# Minibinder variants against an Actinomycetes mercury resistance regulator

The target was a mercury resistance regulator from Actinomycetes.

Target sequence: MKVKAGRYEGQGGAGMLIGELSRRTGVNAHLLRYYESQGLLRPTRSPGGYREYTDDVVLTVTQIRNLLAAGLSTQEIAYTLPCATGPSPELEPCAKVLDVLRARLRGIDARIDALLDTRRSLGDYIEATERRRRATDASGGPPACEPRPAPPGSRIPS

Starting binder sequence: SLSAEELRIIEAMLKDAWKHINENSLLPEKDLEELFDLYGEVMEDPTRETAERLIEFYEKIRQ

Computed backbone of the complex, before any changes:
């Protein structure tokens, strides 16, 4: 029984195929299938065996994109996705979901700290090398080293 | 057209991109979407040119 008021008999049903979902979301169908393979989308099957998506899946894809942009892993997205409340990056507040988000933020902060340590290390090499060069220039000595030739195709100057 | 080996290399690249997301790598979501858009171009038109665009983009975002 069709309950769609205001439309004549047509193809305006609730289900859509992956091509229509791709057009409506702007997400390539191959990526949508990858979302499914990761457990983030759960289409039903039509009697003909095709994947069918309800209209609310368009919102779900938006929510997946927002959570990916926030740096969540597949498992974290799957855990938090039932708490998503709209197209905005907003979740139903519960302590367990907040714990997941805070743990992710701590992981991002740790990554930033590691990069800053790497940056400091390289800076120390540069500073020490420049100090040694100035000492060598002051004494009039010749340069002490020749760099190893770069492998073919490297980005290192030869 | 692309060989079976070339397609396997491309699939390995897609798996590697997703692994970065799962390992708390900071792969921007827009880069993931572009990667799959380029993959879609390869699947629609499997030529050296489309494959090279995908591979060049992947190498850029891996760094």
């Amino acid at each position: 029984m069709k309950v769609k008021a205001g439309r004549y008999e047509g193809q305006g049903g609730a289900g859509m195929l992956i091509g229509e979902l791709s057009r409506r979301t702007g997400v390539n169908a191959h990526l949508l299938r990858y979302y499914e393979s990761q457990g983030l989308l759960r289409p039903t099957r039509s009697p003909g065996g095709y994947r069918e998506y309800t209209d609310d899946v368009v919102l779900t894809v938006t929510q997946i994109r927002n959570l990916l942009a926030a740096g969540l892993s597949t498992q974290e997205i799957a855990y938090t996705l039932p708490c998503a409340t709209g197209p905005s990056p907003e979740l139903e507040p519960c302590a367990k979901v907040l714990d997941v988000l805070r743990a992710r933020l701590r992981g991002i902060d740790a990554r930033i700290d590691a990069l800053l340590d790497t940056r400091r290390s390289l800076g120390d090499y540069i500073e020490a090398t420049e100090r040694r060069r100035r000492a060598t220039d002051a004494s009039g000595g010749p340069p002490a080293c020749e760099p190893r030739p770069a492998p073919p195709g490297s980005r290192i100057p030869s | 057209s692309l060989s079976a080996e070339e397609l396997r290399i491309i699939e390995a690249m897609l798996k590697d991109a997703w692994k970065h997301i799962n390992e708390n790598s900071l792969l921007p979501e827009k880069d993931l979407e572009e990667l799959f858009d380029l993959y879609g171009e390869v699947m629609e038109d499997p030529t050296r040119e489309t494959a090279e665009r995908l591979i060049e983009f992947y190498e850029k975002i891996r760094q």

All structures and binding effects here were computed rather than measured, and they may be mistaken.

## Round 1: F36S

F36S was a far poorer predicted binder than the starting design, which remained the reference. F36, on the binder's second helix, had rested against target H30, L31 and Y34. With serine there, the binder could not be placed on the target with confidence. A small polar side chain probably could not replace the broad nonpolar face that phenylalanine offered to two rings and a leucine.

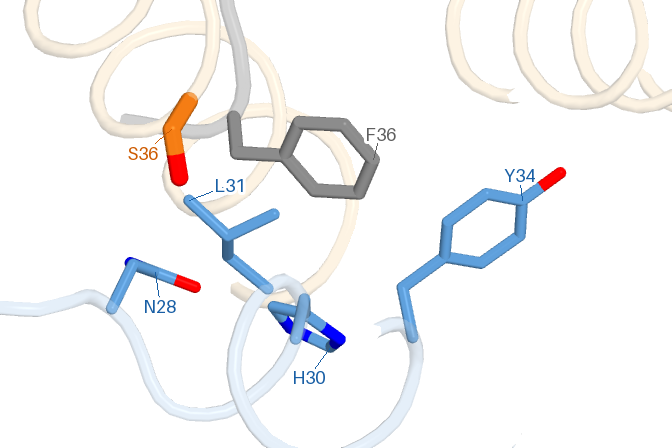
Binder F36S overlaid on the reference pose near target H30, L31 and Y34, with the old side chain in gray, the new one in orange and target residues in blue. Dashes in these pictures mark polar contacts in a single prediction; the text counts only contacts that most of the models share.

## Round 2: E33R

With E33R, predicted affinity was much lower, and the reference was kept. Binder E33, also on helix 2, had formed a salt bridge with target R65. The variant had no reliable bound structure. Reversing the charge would both remove that attraction and bring two arginines together, a likely reason for the loss.

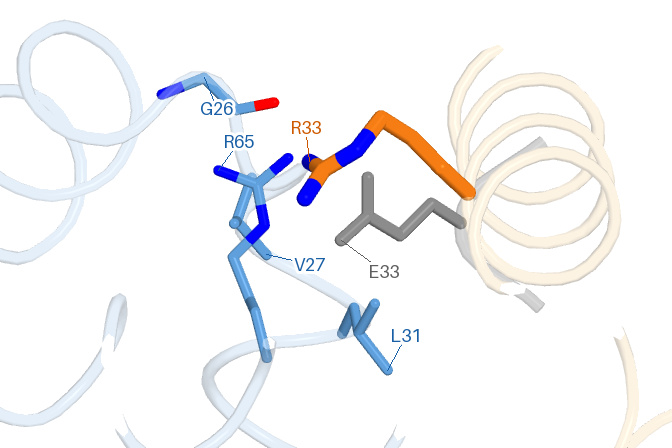
Binder E33R overlaid on the reference pose, with target V27, L31 and R65.

## Round 3: N22S+M43R

N22S+M43R scored far below the reference and was dropped. On binder helix 1, N22 had made hydrogen bonds to target T74, including its backbone, while M43 on helix 2 had lain against target H30. No convincing complex emerged for the pair. Serine may have been too short to reach the asparagine's partners, and charged arginine may have suited the histidine less well than methionine did. The two effects could not be separated.

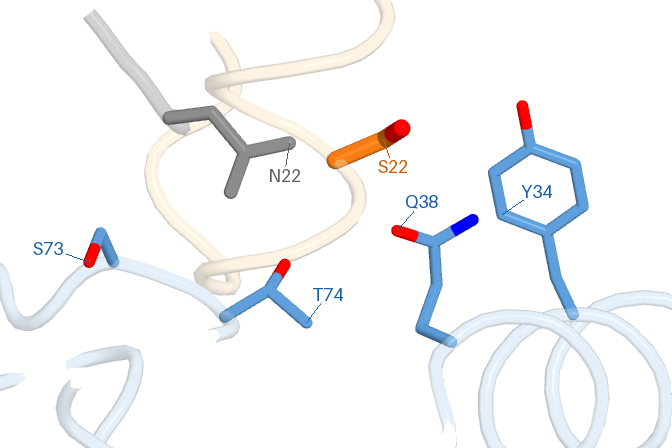
Binder N22S superimposed on the reference pose, with target Y34, Q38, S73 and T74.

## Round 4: F36Q

F36Q was predicted to weaken binding greatly, so the reference stood. The binder's position became uncertain once the ring that had met target H30, L31 and Y34 was gone. Glutamine is considerably longer than serine, yet it also fared badly. This suggested that reach alone was insufficient and that the patch favored a nonpolar, perhaps aromatic, partner.

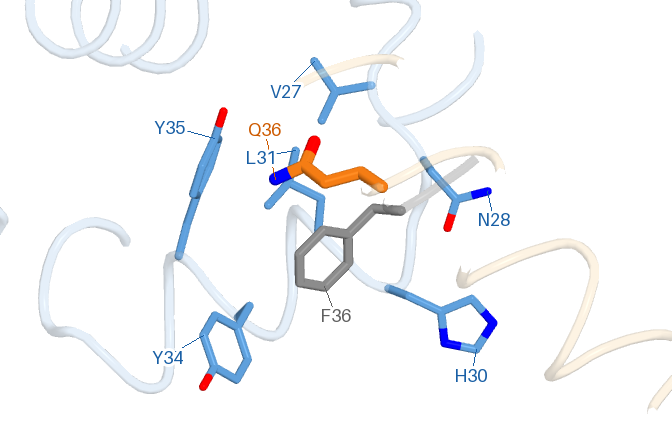
Binder F36Q laid onto the reference pose, with target H30, L31, Y34 and Y35.

## Round 5: A17G+E29L

A17G+E29L was a better predicted binder and became the reference, with both replacements carried forward. Position 17, on binder helix 1, had no consistent target contact as either alanine or glycine. On helix 2, E29 had formed a salt bridge with target R65 while lying against target L68 and A69. Leucine gave up the salt bridge and packed against all three. Nearby, binder P28 gained a contact with target G71, and binder L32 gained one with target Y34.

Leucine plausibly matched this largely nonpolar patch better, since even arginine offers a hydrocarbon stretch for packing. This round alone could not divide the gain between the replacements.

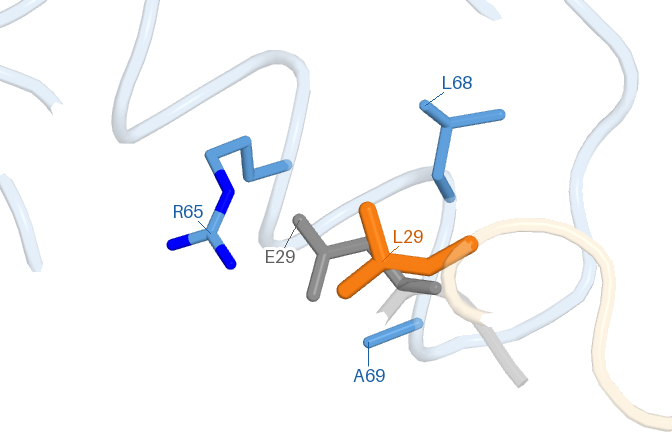
Binder E29L beside target R65, L68 and A69.

## Round 6: E23Y+S25T

Predicted affinity was much lower for E23Y+S25T, and neither replacement was kept. Binder E23 on helix 1 and S25 in the following loop had made no lasting contact with the target. The new Y23 lay against target S73, and T25 just grazed target R111. However, the binder shifted: its N22 lost the hydrogen bonds to target T74, and its W18 lost contact with target Q38. The added contacts seemed to have come at the expense of more valuable ones.

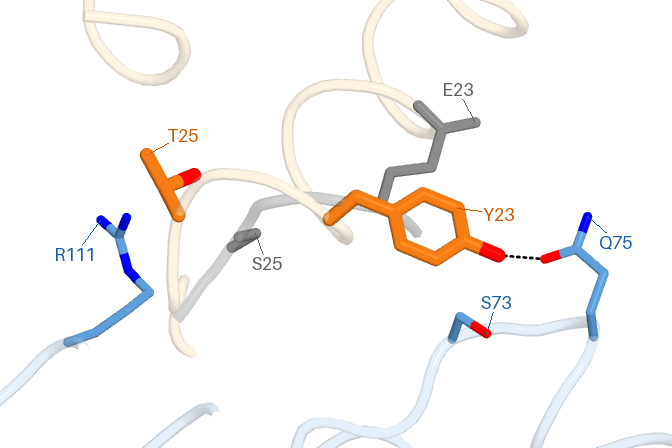
Binder E23Y+S25T with target S73, Q75 and R111.

## Round 7: L29E

L29E scored far below the reference, which retained its leucine. Binder L29 had packed against target R65, L68 and A69, and restoring glutamate left no dependable model of the complex. This variant was simply the starting design with A17G, so it helped interpret round 5. Glycine alone did not deliver the gain, which depended on L29. Nonpolar packing here was apparently worth more than a possible salt bridge.

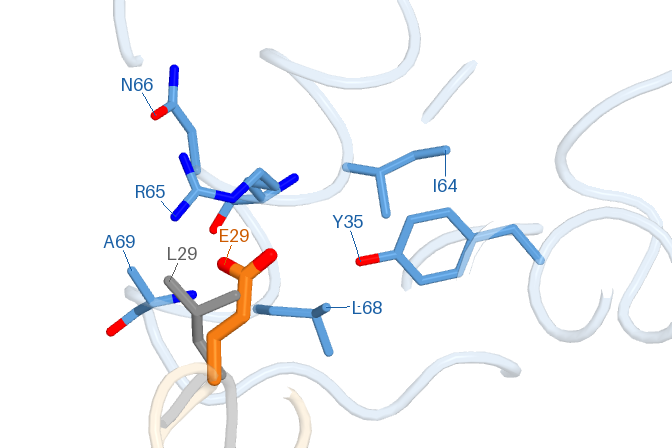
Binder L29E overlaid on the reference pose, near target R65, L68 and A69.

## Round 8: F36Y

F36Y was a poorer predicted binder and was not adopted. Tyrosine contacted the same target residues as phenylalanine, H30, L31 and Y34, so the contacts did not explain the drop. One possibility was that the added hydroxyl was costly to shield from water. The loss was milder than with serine or glutamine, consistent with the ring supplying much of what this position needed.

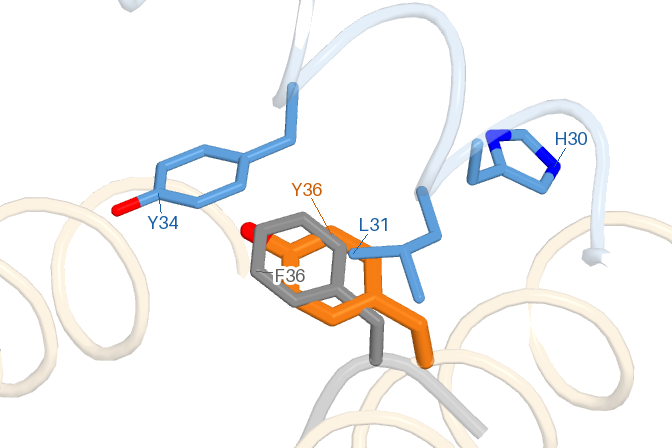
Binder F36Y beside target H30, L31 and Y34.

## Round 9: W18A

W18A was predicted to strengthen binding, and it joined A17G and E29L in the new reference. The tryptophan, on binder helix 1, had leaned on target Y34 and Q38. Alanine kept only the contact with Y34, while binder P28 gained one with target L68. The bulky indole may have hindered the rest of the binder from settling against the target. Touching more target residues had not made it the more favorable side chain.

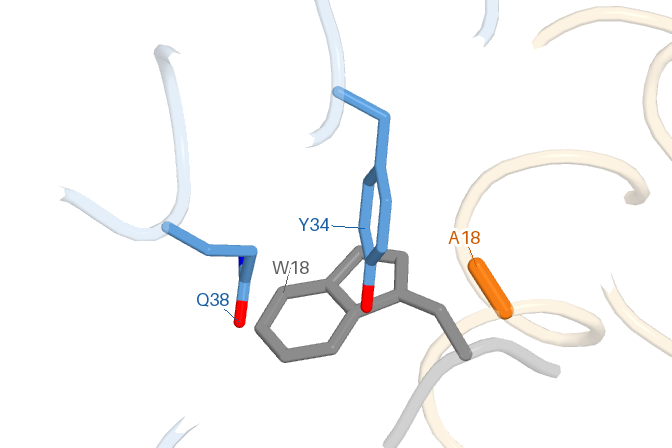
Binder W18A with target Y34 and Q38.

## Round 10: F36N+G40W

F36N+G40W had much lower predicted affinity and was set aside. Binder F36 had covered target H30, L31 and Y34, while G40, a helical turn away, had only brushed target N28 and H30. The variant could not be positioned reliably. Asparagine probably shared the shortcomings of serine and glutamine at position 36. Tryptophan did not rescue the design and may have crowded the surface, although its own effect was unknown.

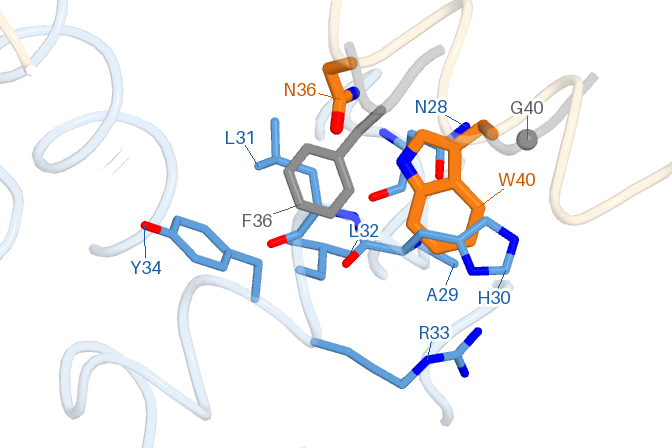
Binder F36N+G40W superimposed on the reference pose, with target N28, H30, L31 and Y34.

## Round 11: L29T+F36Q

L29T+F36Q was a far poorer predicted binder, leaving the reference unchanged. The pair altered two packing sites on binder helix 2: L29 against target R65, L68 and A69, and F36 against target H30, L31 and Y34. No trustworthy bound arrangement remained. F36Q alone had caused a large loss in round 4 and might have accounted for this one, so little could be concluded about threonine.

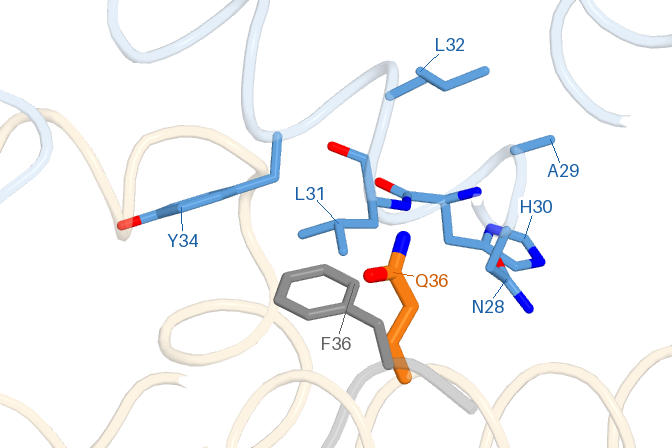
Binder F36Q laid onto the reference pose, near target N28, H30, L31 and Y34.

## Round 12: F36V

F36V scored far below the reference and was discarded. Where phenylalanine had met target H30, L31 and Y34, valine gave no well-defined complex. Because valine is nonpolar, greasiness alone appeared insufficient at this position. Its short, branched side chain probably could not span the surface covered by a flat ring.

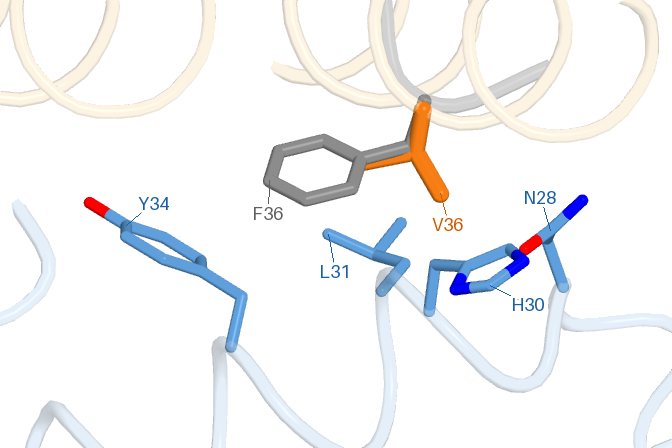
Binder F36V overlaid on the reference pose, with target N28, H30, L31 and Y34.

## Round 13: L32A

L32A was predicted to weaken binding sharply, and leucine was retained. Binder L32, on helix 2, had touched both target Y34 and target L68, linking the patches occupied by binder F36 and L29. With alanine, the binding mode was unresolved. Shortening this side chain likely left a gap in the middle of the nonpolar interface.

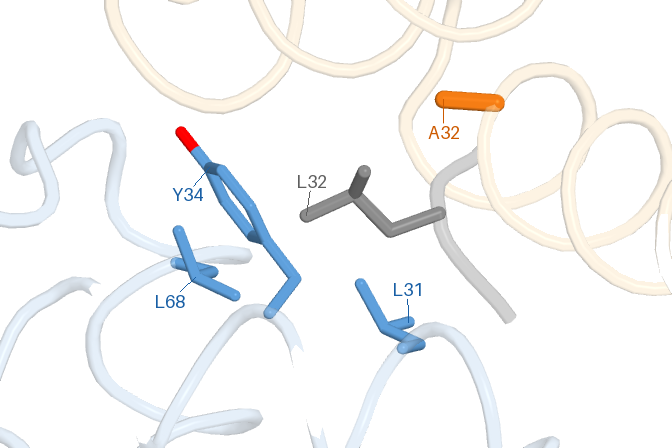
Binder L32A with target L31, Y34 and L68.

## Round 14: L29A+F36Y

For L29A+F36Y, predicted affinity was lower, so the reference stayed. Binder A29 still reached target L68 and A69 but lost the leucine's contact with target R65. Binder Y36 kept the ring's contacts with target H30, L31 and Y34. Since F36Y had already been unfavorable alone, the cost of alanine was unclear. The complex did remain defined, unlike with glutamate in round 7, hinting that position 29 tolerated a small nonpolar residue more readily than a charged one.

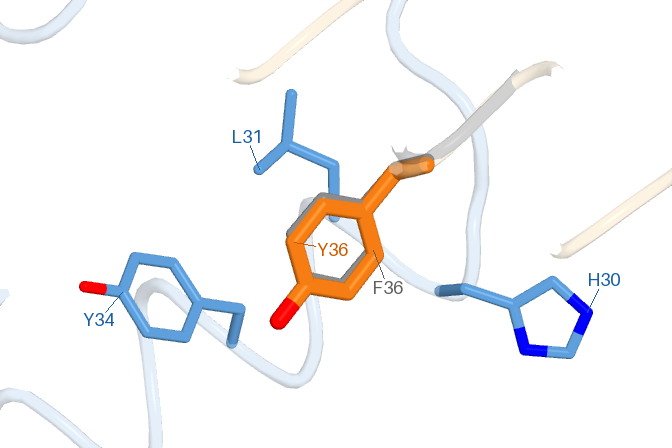
Binder F36Y next to target H30, L31 and Y34.

## Round 15: N24L+E33D

N24L+E33D scored about level with the reference and was not carried forward. Position 24, on binder helix 1, made a backbone hydrogen bond to target R111 both before and after, as expected of a bond that needs no particular side chain. On helix 2, aspartate preserved the salt bridge from position 33 to target R65 despite being shorter. The survival of both interactions probably explained the neutral result, though offsetting effects could not be excluded.

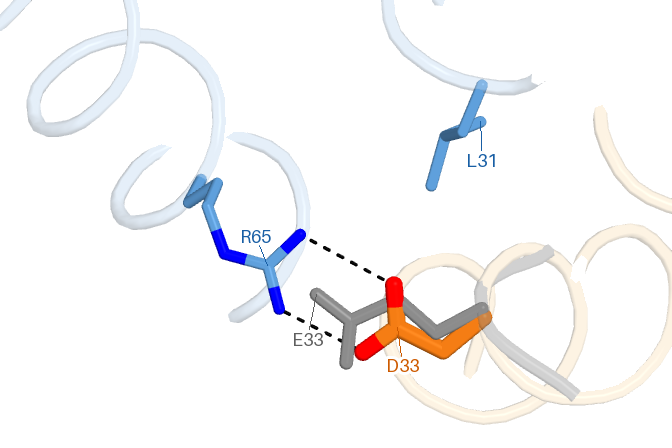
Binder E33D with target L31 and R65.

## Round 16: L32W+F36V

L32W+F36V was a much poorer predicted binder and was rejected. Binder L32 had sat against target Y34 and L68, and binder F36 against target H30, L31 and Y34. The variant found no credible placement. Extra bulk at position 32 evidently did not compensate for the smaller residue at 36. Tryptophan may have been too large, but F36V alone had been very damaging, so that remained a guess.

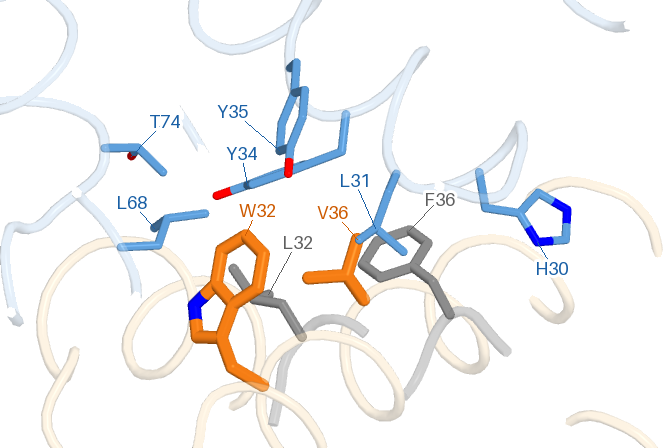
Binder L32W+F36V with target H30, L31, Y34 and L68.

## Final design: A17G+W18A+E29L

The best design overall was the reference from round 9, carrying A17G+W18A+E29L. It was a far better predicted binder than the start, and its interface was modelled with confidence.

Final binder sequence: SLSAEELRIIEAMLKDGAKHINENSLLPLKDLEELFDLYGEVMEDPTRETAERLIEFYEKIRQ

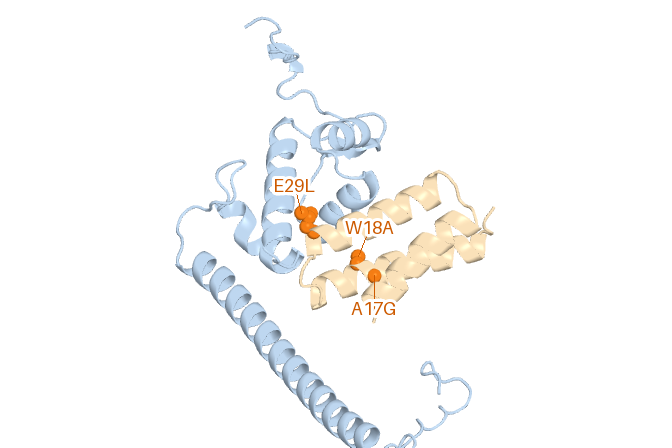
The whole final complex, with the target in pale blue, the binder in pale orange and the side chains that differ from the start as orange spheres.

## What this target wants from a binder

The predictions favored a continuous nonpolar stripe along binder helix 2. Position 36 did best with phenylalanine against target H30, L31 and Y34; tyrosine was poorer, and serine, glutamine and valine were far poorer. Position 32 favored leucine over alanine for bridging target Y34 and L68. Position 29 favored leucine against target R65, L68 and A69, even at the price of a salt bridge. Beside this stripe, position 33 suited an acidic partner for target R65, with aspartate tolerated in the one pair that included it.

On binder helix 1, the predictions preferred alanine to tryptophan at position 18, facing target Y34. Binder N22's hydrogen bonds to target T74 appeared worth preserving, although the evidence came only from paired replacements. Other contacts completed the modelled interface without being tested individually: binder L26 and the N24 backbone with target R111, binder P28 with target L68 and G71, and binder Y39 and M43 with target H30.

The predictions argued against shrinking binder F36 or L32, placing a negative charge at position 29 or a positive one at 33, and adding contacts around positions 23 and 25 that displace the binder from its hydrogen bonds to target T74.